# Shaping a nanobody against a HepT-like ribonuclease domain

The target is a HepT-like ribonuclease domain-containing protein from Dermacoccus barathri, and the sequence used here may be just one domain of it. The site is an almost entirely helical surface that mixes nonpolar, polar and charged side chains.

Target sequence: MSPTGRTPAENVEEARYHVQFVVTYLDEPATQVATNAIAMRLSAALEAISALPVEMRDRVCMGEWMEMWGMRKRIAHGYALTDGRLLRTTAERDVPTLLTRLAAELT

Starting nanobody (VHH): EVKLVESGGGLVQPGGSLRLSCAASGSISSFLLVGWYRQTPGKQRDLVADIVGKRYINYGDSVKGRFTISRDNTKNTVYLQMNSLKPEDTAVYYCYGNSNKRDSYWGQGTQVTVSS

Modelled complex:
């Protein structure tokens, strides 16, 4: 049982739910409001992913978990919000694939 | 509700091509993920290709460069163009979609067989 009391499948679905909004925001103009929403959604998704069994987490993150977790810590400390361009570039690179892999874990 | 119906499967020789179609009964533009999985007997479904959001595309490693996914929102249809087919591509191909309301939809599947 994960620290949140959720099953692995529930944590995957929670992460997928938040990540799907990131994709929506990436399809919109790059405003500060959209960028802040991306940061909030990514932070919530990465928390849910952090509760997954290690093998599943690494599969979903394609071996880049430590890098993604570092991003979540920077968001929590405000670093990513002060550099919205880096946040959006990172999200555009990683999030579409992350969403696909999260959805695949639920099949 | 939304239904997904695949077509275009069949028997083809190695090196050949097929084009799969997935027709949706509802608006396909409402999906945040739409695409194709395939399954061989005794294995889990594997991603072939999908379209994420409006413009992001993922391919499975084994099909990159040979398969192309596209969609036509006016026809509510997703296409998978499969070129340079190999025996390893033999599988049942499923259309799938996922909406932002946590709903997942799967087609019934269409058989693709690549054999000499």
């Amino acid at each position: 049982m994960s620290p949140t009391g959720r099953t692995p499948a529930e944590n995957v679905e929670e992460a997928r739910y938040h990540v799907q909004f990131v994709v929506t925001y990436l399809d919109e103009p790059a405003t500060q409001v959209a960028t802040n929403a991306i940061a909030m959604r990514l932070s919530a998704a990465l928390e849910a992913i952090s509760a997954l069994p290690v093998e599943m987490r690494d599969r979903v993150c394609m071996g880049e978990w430590m890098e993604m977790w570092g991003m979540r810590k920077r968001i929590a400390h405000g670093y990513a919000l002060t550099d919205g361009r880096l946040l959006r570039t990172t999200a555009e690179r990683d999030v579409p694939t992350l969403l696909t892999r999260l959805a695949a874990e639920l099949t | 509700e939304v239904k997904l119906v695949e077509s275009g499967g069949g028997l083809v020789q190695p090196g050949g091509s097929l084009r799969l179609s997935c027709a949706a009964s509802g608006s396909i533009s409402s999906f945040l993920l739409v695409g194709w999985y395939r399954q061989t007997p005794g294995k889990q479904r594997d991603l072939v290709a999908d379209i994420v959001g409006k413009r992001y595309i993922n391919y499975g490693d084994s099909v990159k460069g040979r398969f192309t996914i596209s969609r036509d929102n006016t026809k509510n249809t997703v296409y998978l163009q499969m070129n340079s087919l190999k025996p390893e591509d033999t599988a049942v191909y499923y259309c799938y979609g996922n909406s932002n309301k946590r709903d997942s939809y799967w087609g019934q599947g269409t058989q693709v067989t690549v054999s000499s």

Residues are numbered sequentially along each chain, not by an antibody scheme. All structures and all gains or losses in binding described here are computed predictions, with no measurement to confirm them.

In the starting model, the binder's CDR2 loop lies across target V23, L26, P96 and L99 and reaches the acidic D27 and E92. CDR1 meets target Q20 and L99, CDR3 faces the target helix from E13 to Q20, and the framework touches target T100 and T107. Each step mutates the current lead, meaning the best binder design so far, and its mutations are kept only if the variant comes out ahead.

## CDR2 and CDR3 across the helices

Step 1 combines V52->P and Y56->L, and the variant comes out far behind in the prediction. Binder V52 had rested against target V23, P96 and L99, and binder Y56 against target L26 and P96. The variant has no reliable bound model. Proline may distort CDR2, and leucine may cover less surface than the ring, but the two effects cannot be separated.

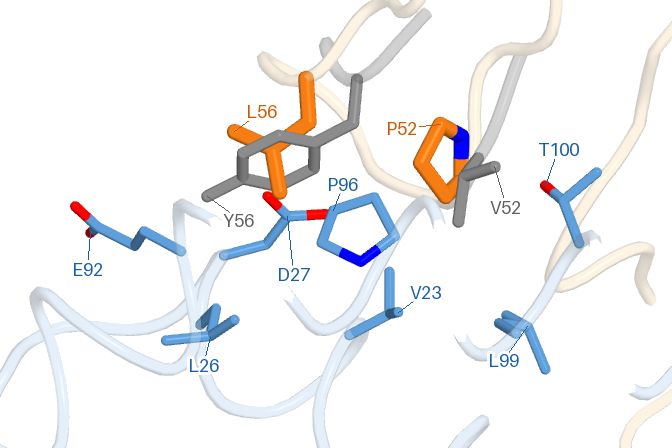
V52->P and Y56->L near target V23, L26, P96 and L99, with old side chains in gray, new ones in orange and target residues in blue. In every panel, a dashed line is a polar contact in that particular model; the description keeps to bonds found in a majority of the models.

Step 2, R55->I with N98->T, is expected to give a much weaker binder. In CDR2, R55 had formed salt bridges with target D27 and E92 and a hydrogen bond to the backbone of target L26. In CDR3, N98 had hydrogen-bonded to target R16. The new contacts are uncertain, but isoleucine cannot pair with the acids, which is a plausible cost.

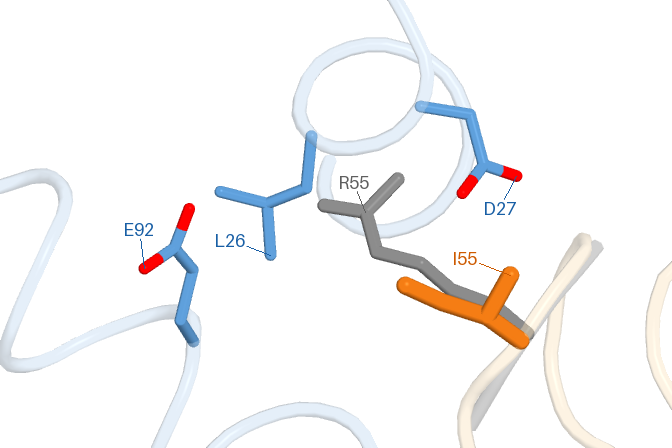
R55->I beside target L26, D27 and E92.

Step 3 makes the single mutation N100->F, which comes out ahead in the prediction and becomes the current lead. This CDR3 position had made a backbone hydrogen bond to target Q20, and the new ring lies against target Q20 and F21. Binder Y56 also gains contact with target E92. The added packing may help, although it does not show that a ring is required.

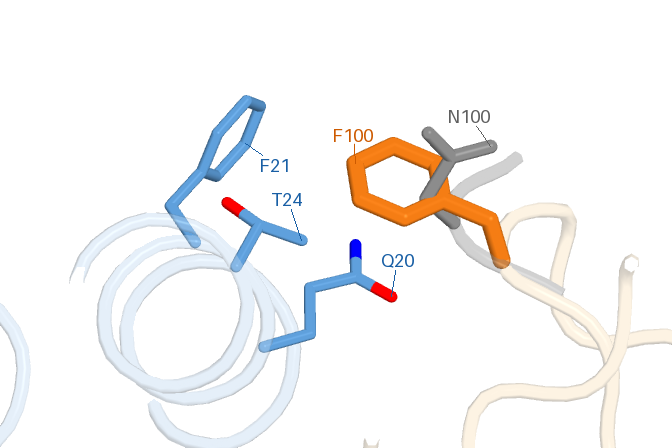
N100->F with target Q20, F21 and T24.

In step 4, K54->V and Y56->V put the design far behind in the prediction. In the current lead, binder K54 touches target D27, hydrogen-bonds to it through the backbone and forms a salt bridge with target E28. Binder Y56 spans target L26, E92 and P96. No dependable complex emerges, perhaps because two short valines offer neither the charge nor the reach.

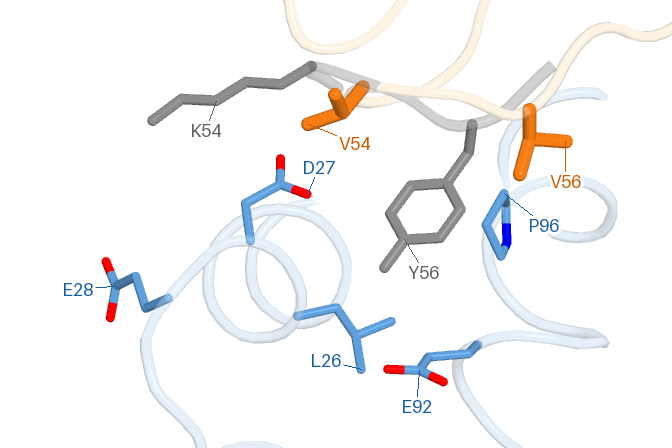
K54->V and Y56->V facing target L26, D27, E28, E92 and P96.

## CDR1 and the CDR3 edge

Step 5 pairs L32->V with R102->Q; the result is expected to be a stronger binder, and both mutations are kept. In CDR1, V32 retains leucine's contact with target Q20 and adds target L99. Binder R102 had formed a salt bridge with target E13 but also sat near the positive target R16, whereas glutamine only grazes target E13, R16 and Y17. Relief of charge repulsion, a better CDR1 fit or both could account for the gain.

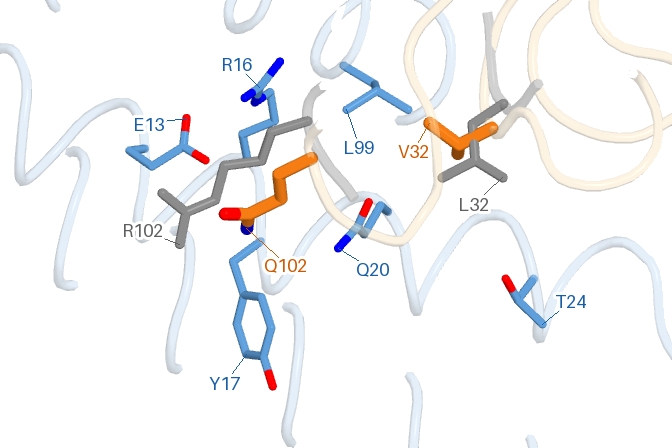
L32->V and R102->Q among target E13, R16, Y17, Q20 and L99.

## The CDR2 tip and the acidic patch

Step 6 tests R55->N alone, and the prediction places it far behind. Arginine's salt bridges to target D27 and E92 and its bond to the target L26 backbone disappear, and asparagine finds no lasting contact. Binder Y56 also loses the hydrogen bond it makes to target E92 in the current lead. With only one mutation involved, this is good evidence that the acidic patch favors a long, positive side chain.

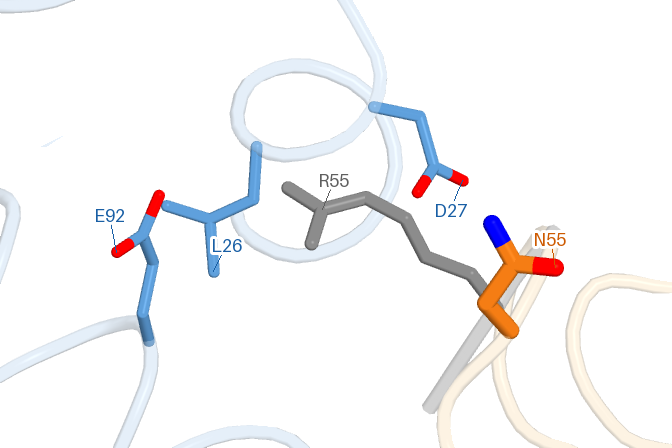
R55->N opposite target L26, D27 and E92.

With G53->E and R55->K, step 7 is expected to yield a much weaker binder. Binder G53 had only skimmed target V23 and D27, and the variant cannot be placed with confidence. Glutamate may crowd the loop or repel target D27. Lysine keeps the positive charge but lacks arginine's branched head, so it may bridge the two acids poorly.

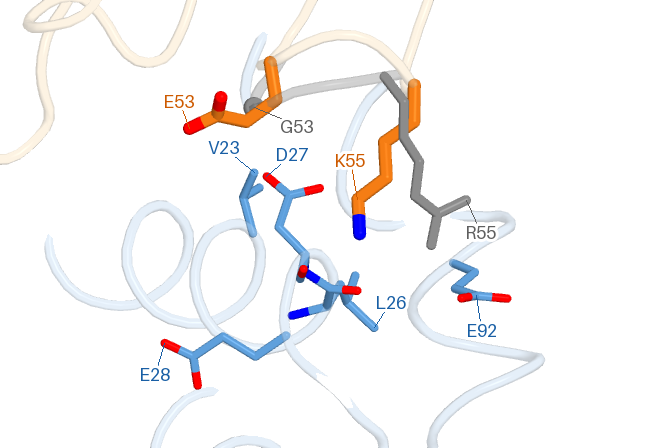
G53->E and R55->K, overlaid on the earlier design's pose, near target V23, D27 and E92.

Step 8 introduces Y56->D and Y96->F and falls far behind in the prediction. Binder Y56 had covered target L26, E92 and P96, while binder Y96, in CDR3, scarcely reached target A103. The bound arrangement is unresolved, but replacing a ring with a negative charge beside target E92 seems the likelier problem.

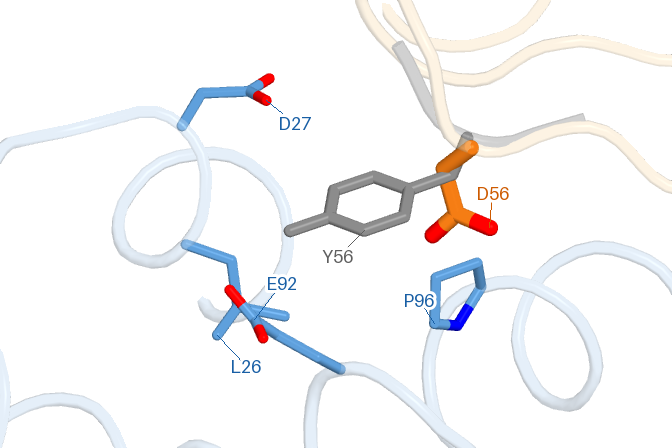
Y56->D, superimposed on the earlier design's pose, with target L26, D27, E92 and P96.

## The nonpolar center and its borders

Step 9, L33->F with F100->S, is expected to bind much more weakly. Binder L33, in CDR1, had leaned on target L99, and binder F100 had both packing and a backbone hydrogen bond with target Q20. There is no trustworthy model of the new contacts. A bulky ring may not fit against target L99, and serine offers less surface to target Q20.

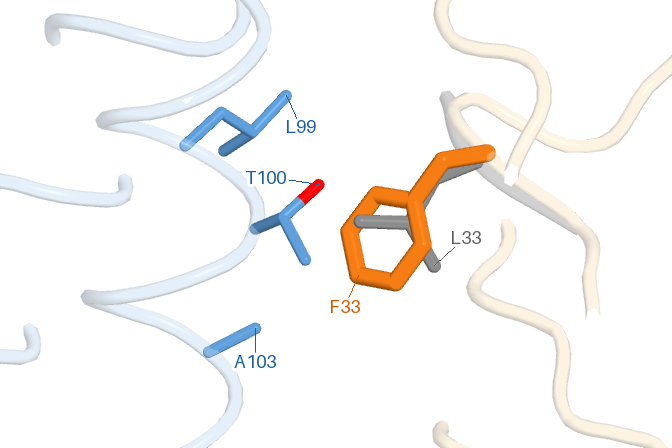
L33->F next to target L99, T100 and A103.

In step 10, G53->N with Y96->F comes out far behind in the prediction. Both positions had made only marginal contact. Now binder N53 presses on target V23 and hydrogen-bonds to its backbone, binder F96 meets target T107, and binder N58 adds packing against target T100. However, binder V32 and L33 both lose target L99, and binder K54 loses its backbone bond to target D27. The new contacts seem to come at the expense of more valuable central ones.

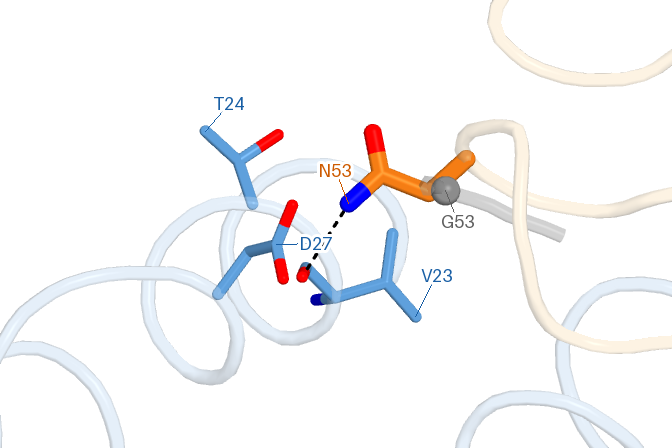
G53->N alongside target V23, T24 and D27.

Step 11 brings Y56->F and F100->G, which finish about level in the prediction, so the current lead stands. Binder F56 loses the hydrogen bond to target E92 but still covers target L26, E92 and P96, suggesting that the ring matters more than its hydroxyl. Binder G100 exchanges the contacts with target Q20 for a backbone hydrogen bond to target R16, which may offset the lost packing.

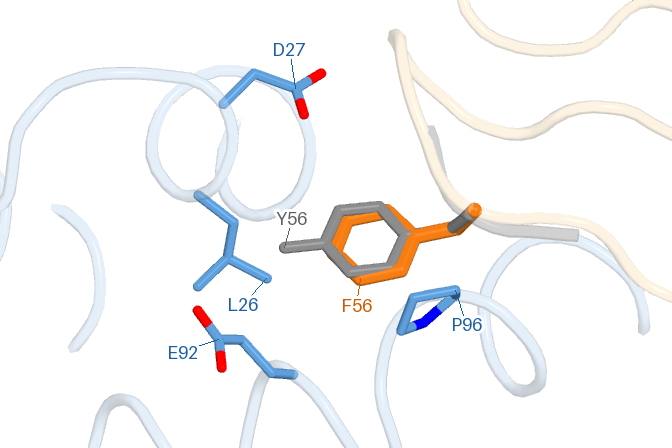
Y56->F with target L26, D27, E92 and P96.

L33->A and G53->T, in step 12, are expected to make a far weaker binder. No clear bound position is found. Alanine may be too short to preserve leucine's contact with target L99, while threonine adds a branched side chain where glycine passed close to target V23 and D27.

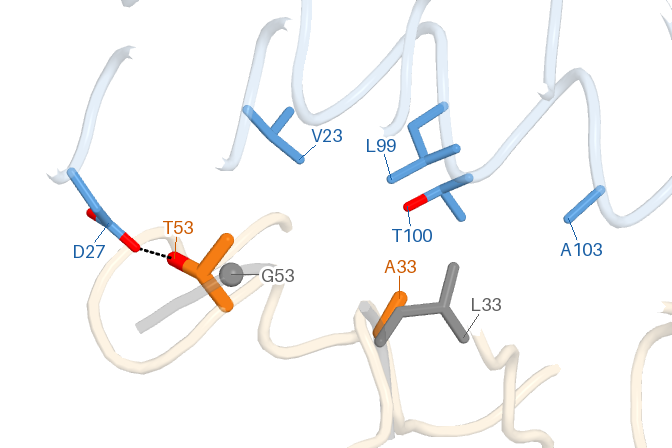
L33->A and G53->T amid target V23, D27, L99 and A103.

Step 13 joins G53->F to F100->V and trails far behind in the prediction. The variant has no convincing placement. Valine may alter the packing against target Q20, but the large ring in place of glycine is the stronger suspect, given that the current lead leaves only a slim gap to target V23 and D27.

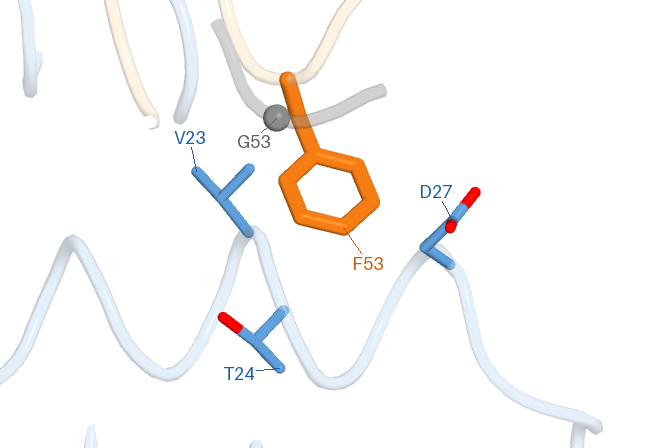
G53->F near target V23, T24 and D27.

Step 14, R55->P with N98->M, is also expected to be a much weaker binder. Proline cannot reproduce arginine's salt bridges to target D27 and E92 and may bend CDR2, while methionine gives up the amide that bonded to target R16. The complex is too uncertain to inspect, but step 6 suggests that losing the arginine could be enough.

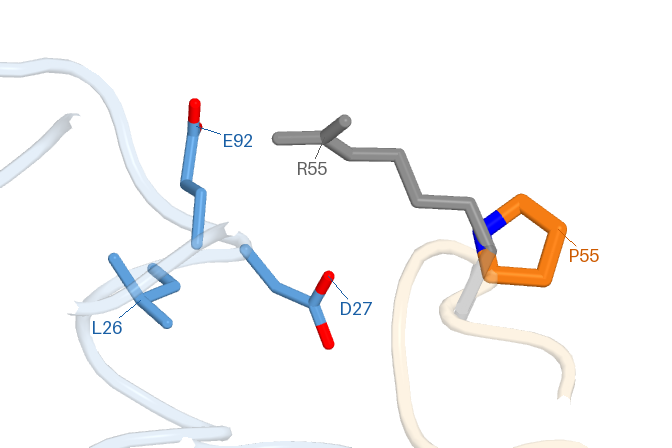
R55->P, placed on the earlier design's pose, beside target L26, D27 and E92.

In step 15, L33->M and Y96->Q leave predicted binding essentially unchanged, and neither is kept. Binder M33 holds target L99 and extends to target T100 and A103, while binder Q96 has no consistent partner. Elsewhere, binder V32 loses target L99 and binder N98 loses its bond to target R16, so gains and losses may cancel.

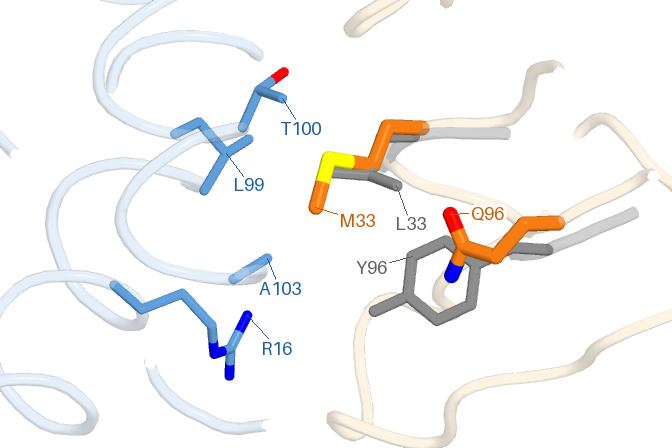
L33->M and Y96->Q with target R16, L99, T100 and A103.

## The CDR3 and CDR2 sides of the site

Step 16 combines N98->L and F100->R, comes out ahead in the prediction and becomes the current lead. Binder L98 replaces a hydrogen bond to target R16 with packing, which an arginine's long carbon stem can support. Binder R100 gives up target Q20 and hydrogen-bonds to target T24. Binder V32 also gains target V23, and binder Q102 gains a hydrogen bond to target R16. The loop may sit better as a whole, but neither mutation can be credited alone.

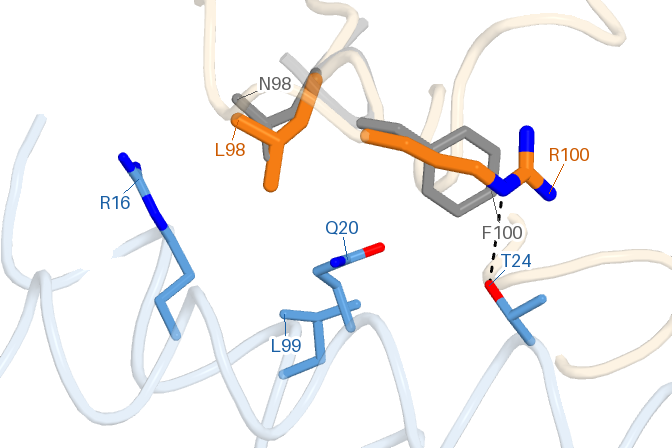
N98->L and F100->R facing target R16, Q20, T24 and L99.

Step 17, Y56->F with Q102->G, roughly ties in the prediction and is not carried forward. Binder F56 again keeps the ring contacts without the bond to target E92. Glycine gives up glutamine's bond to target R16 and nearly all its packing with target R16 and Y17. New contacts from binder L33 to target T100 and from binder Y96 to target T107 may compensate.

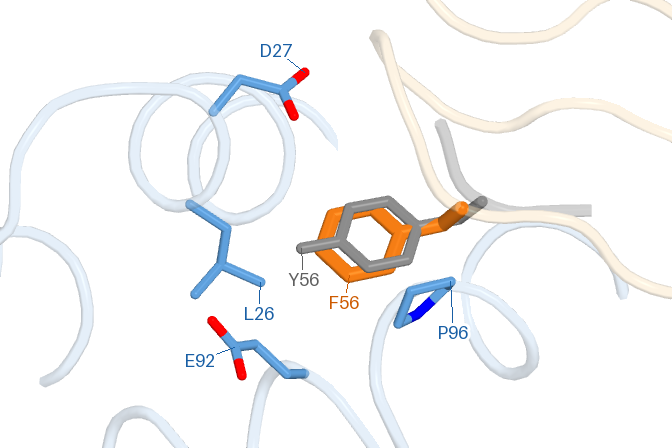
Y56->F among target L26, D27, E92 and P96.

For step 18, Y56->M and N58->S, the expectation is a much weaker binder. Binder N58, in CDR2, had hydrogen-bonded to target T97 and T100, and serine may be too short to reach both. Flexible methionine may also be a poor substitute for the ring over target L26 and P96. Without a reliable complex, both explanations remain tentative.

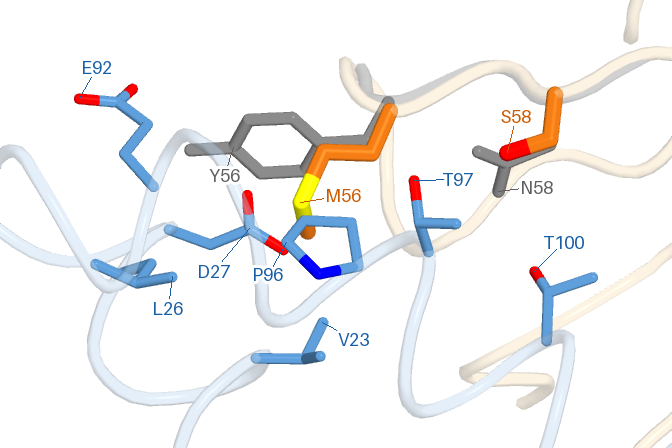
Y56->M and N58->S, overlaid on the earlier design's pose, near target L26, P96, T97 and T100.

Step 19 makes V52->I and L98->Y, and the variant lands far behind in the prediction. Binder V52 had fitted among target V23, P96 and L99, and binder L98 against target R16. Both replacements are larger, so either could crowd the interface, although no credible bound model is available to show which.

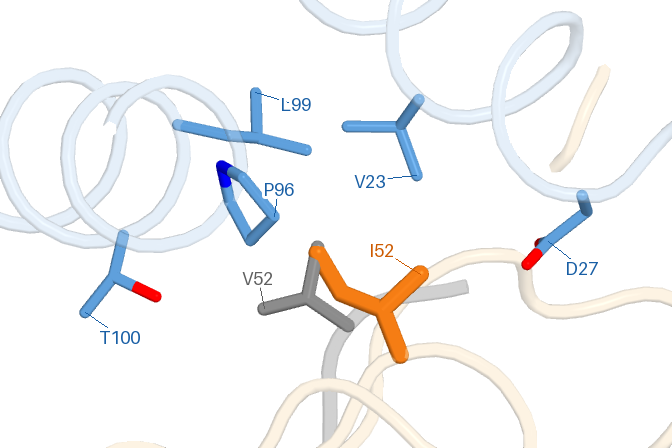
V52->I, superimposed on the earlier design's pose, with target V23, P96 and L99.

## The whole interface

The best design is the one from step 16. Relative to the start it carries L32->V, N98->L, N100->R and R102->Q. Its interface is modelled with confidence, and it is expected to be a much stronger binder than the starting nanobody.

Final sequence: EVKLVESGGGLVQPGGSLRLSCAASGSISSFVLVGWYRQTPGKQRDLVADIVGKRYINYGDSVKGRFTISRDNTKNTVYLQMNSLKPEDTAVYYCYGLSRKQDSYWGQGTQVTVSS

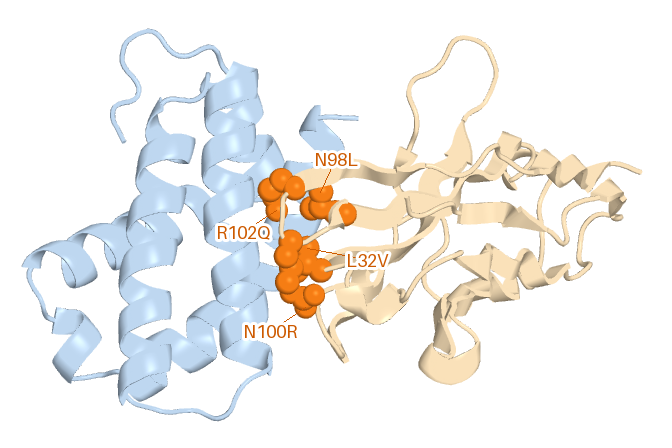
The final complex, with the target in pale blue, the binder in pale orange and the side chains that differ from the start as orange spheres.

The predictions favor an interface built around the original CDR2. The clearest case is binder R55, which pairs with target D27 and E92. Evidence from paired mutations also points to a compact valine at binder position 52, glycine at 53 and an aromatic ring, tyrosine or phenylalanine, at 56. The modelled hydrogen bonds from binder D50 to target T100 and from binder N58 to target T97 and T100 appear worth preserving.

In CDR1, the predictions favor aliphatic side chains against target L99, with valine at binder position 32 and leucine, or possibly methionine, at 33. CDR3 allows more variation. Its best combination places uncharged L98 and Q102 beside target R16, with binder R100 reaching target T24.

The changes to avoid, on this computed evidence, are removing binder R55, adding a side chain at binder position 53 and replacing the ring at 56 with a nonaromatic residue. New contacts are also unlikely to help if they pull CDR1 away from target L99 and loosen the hold of CDR2 on target D27.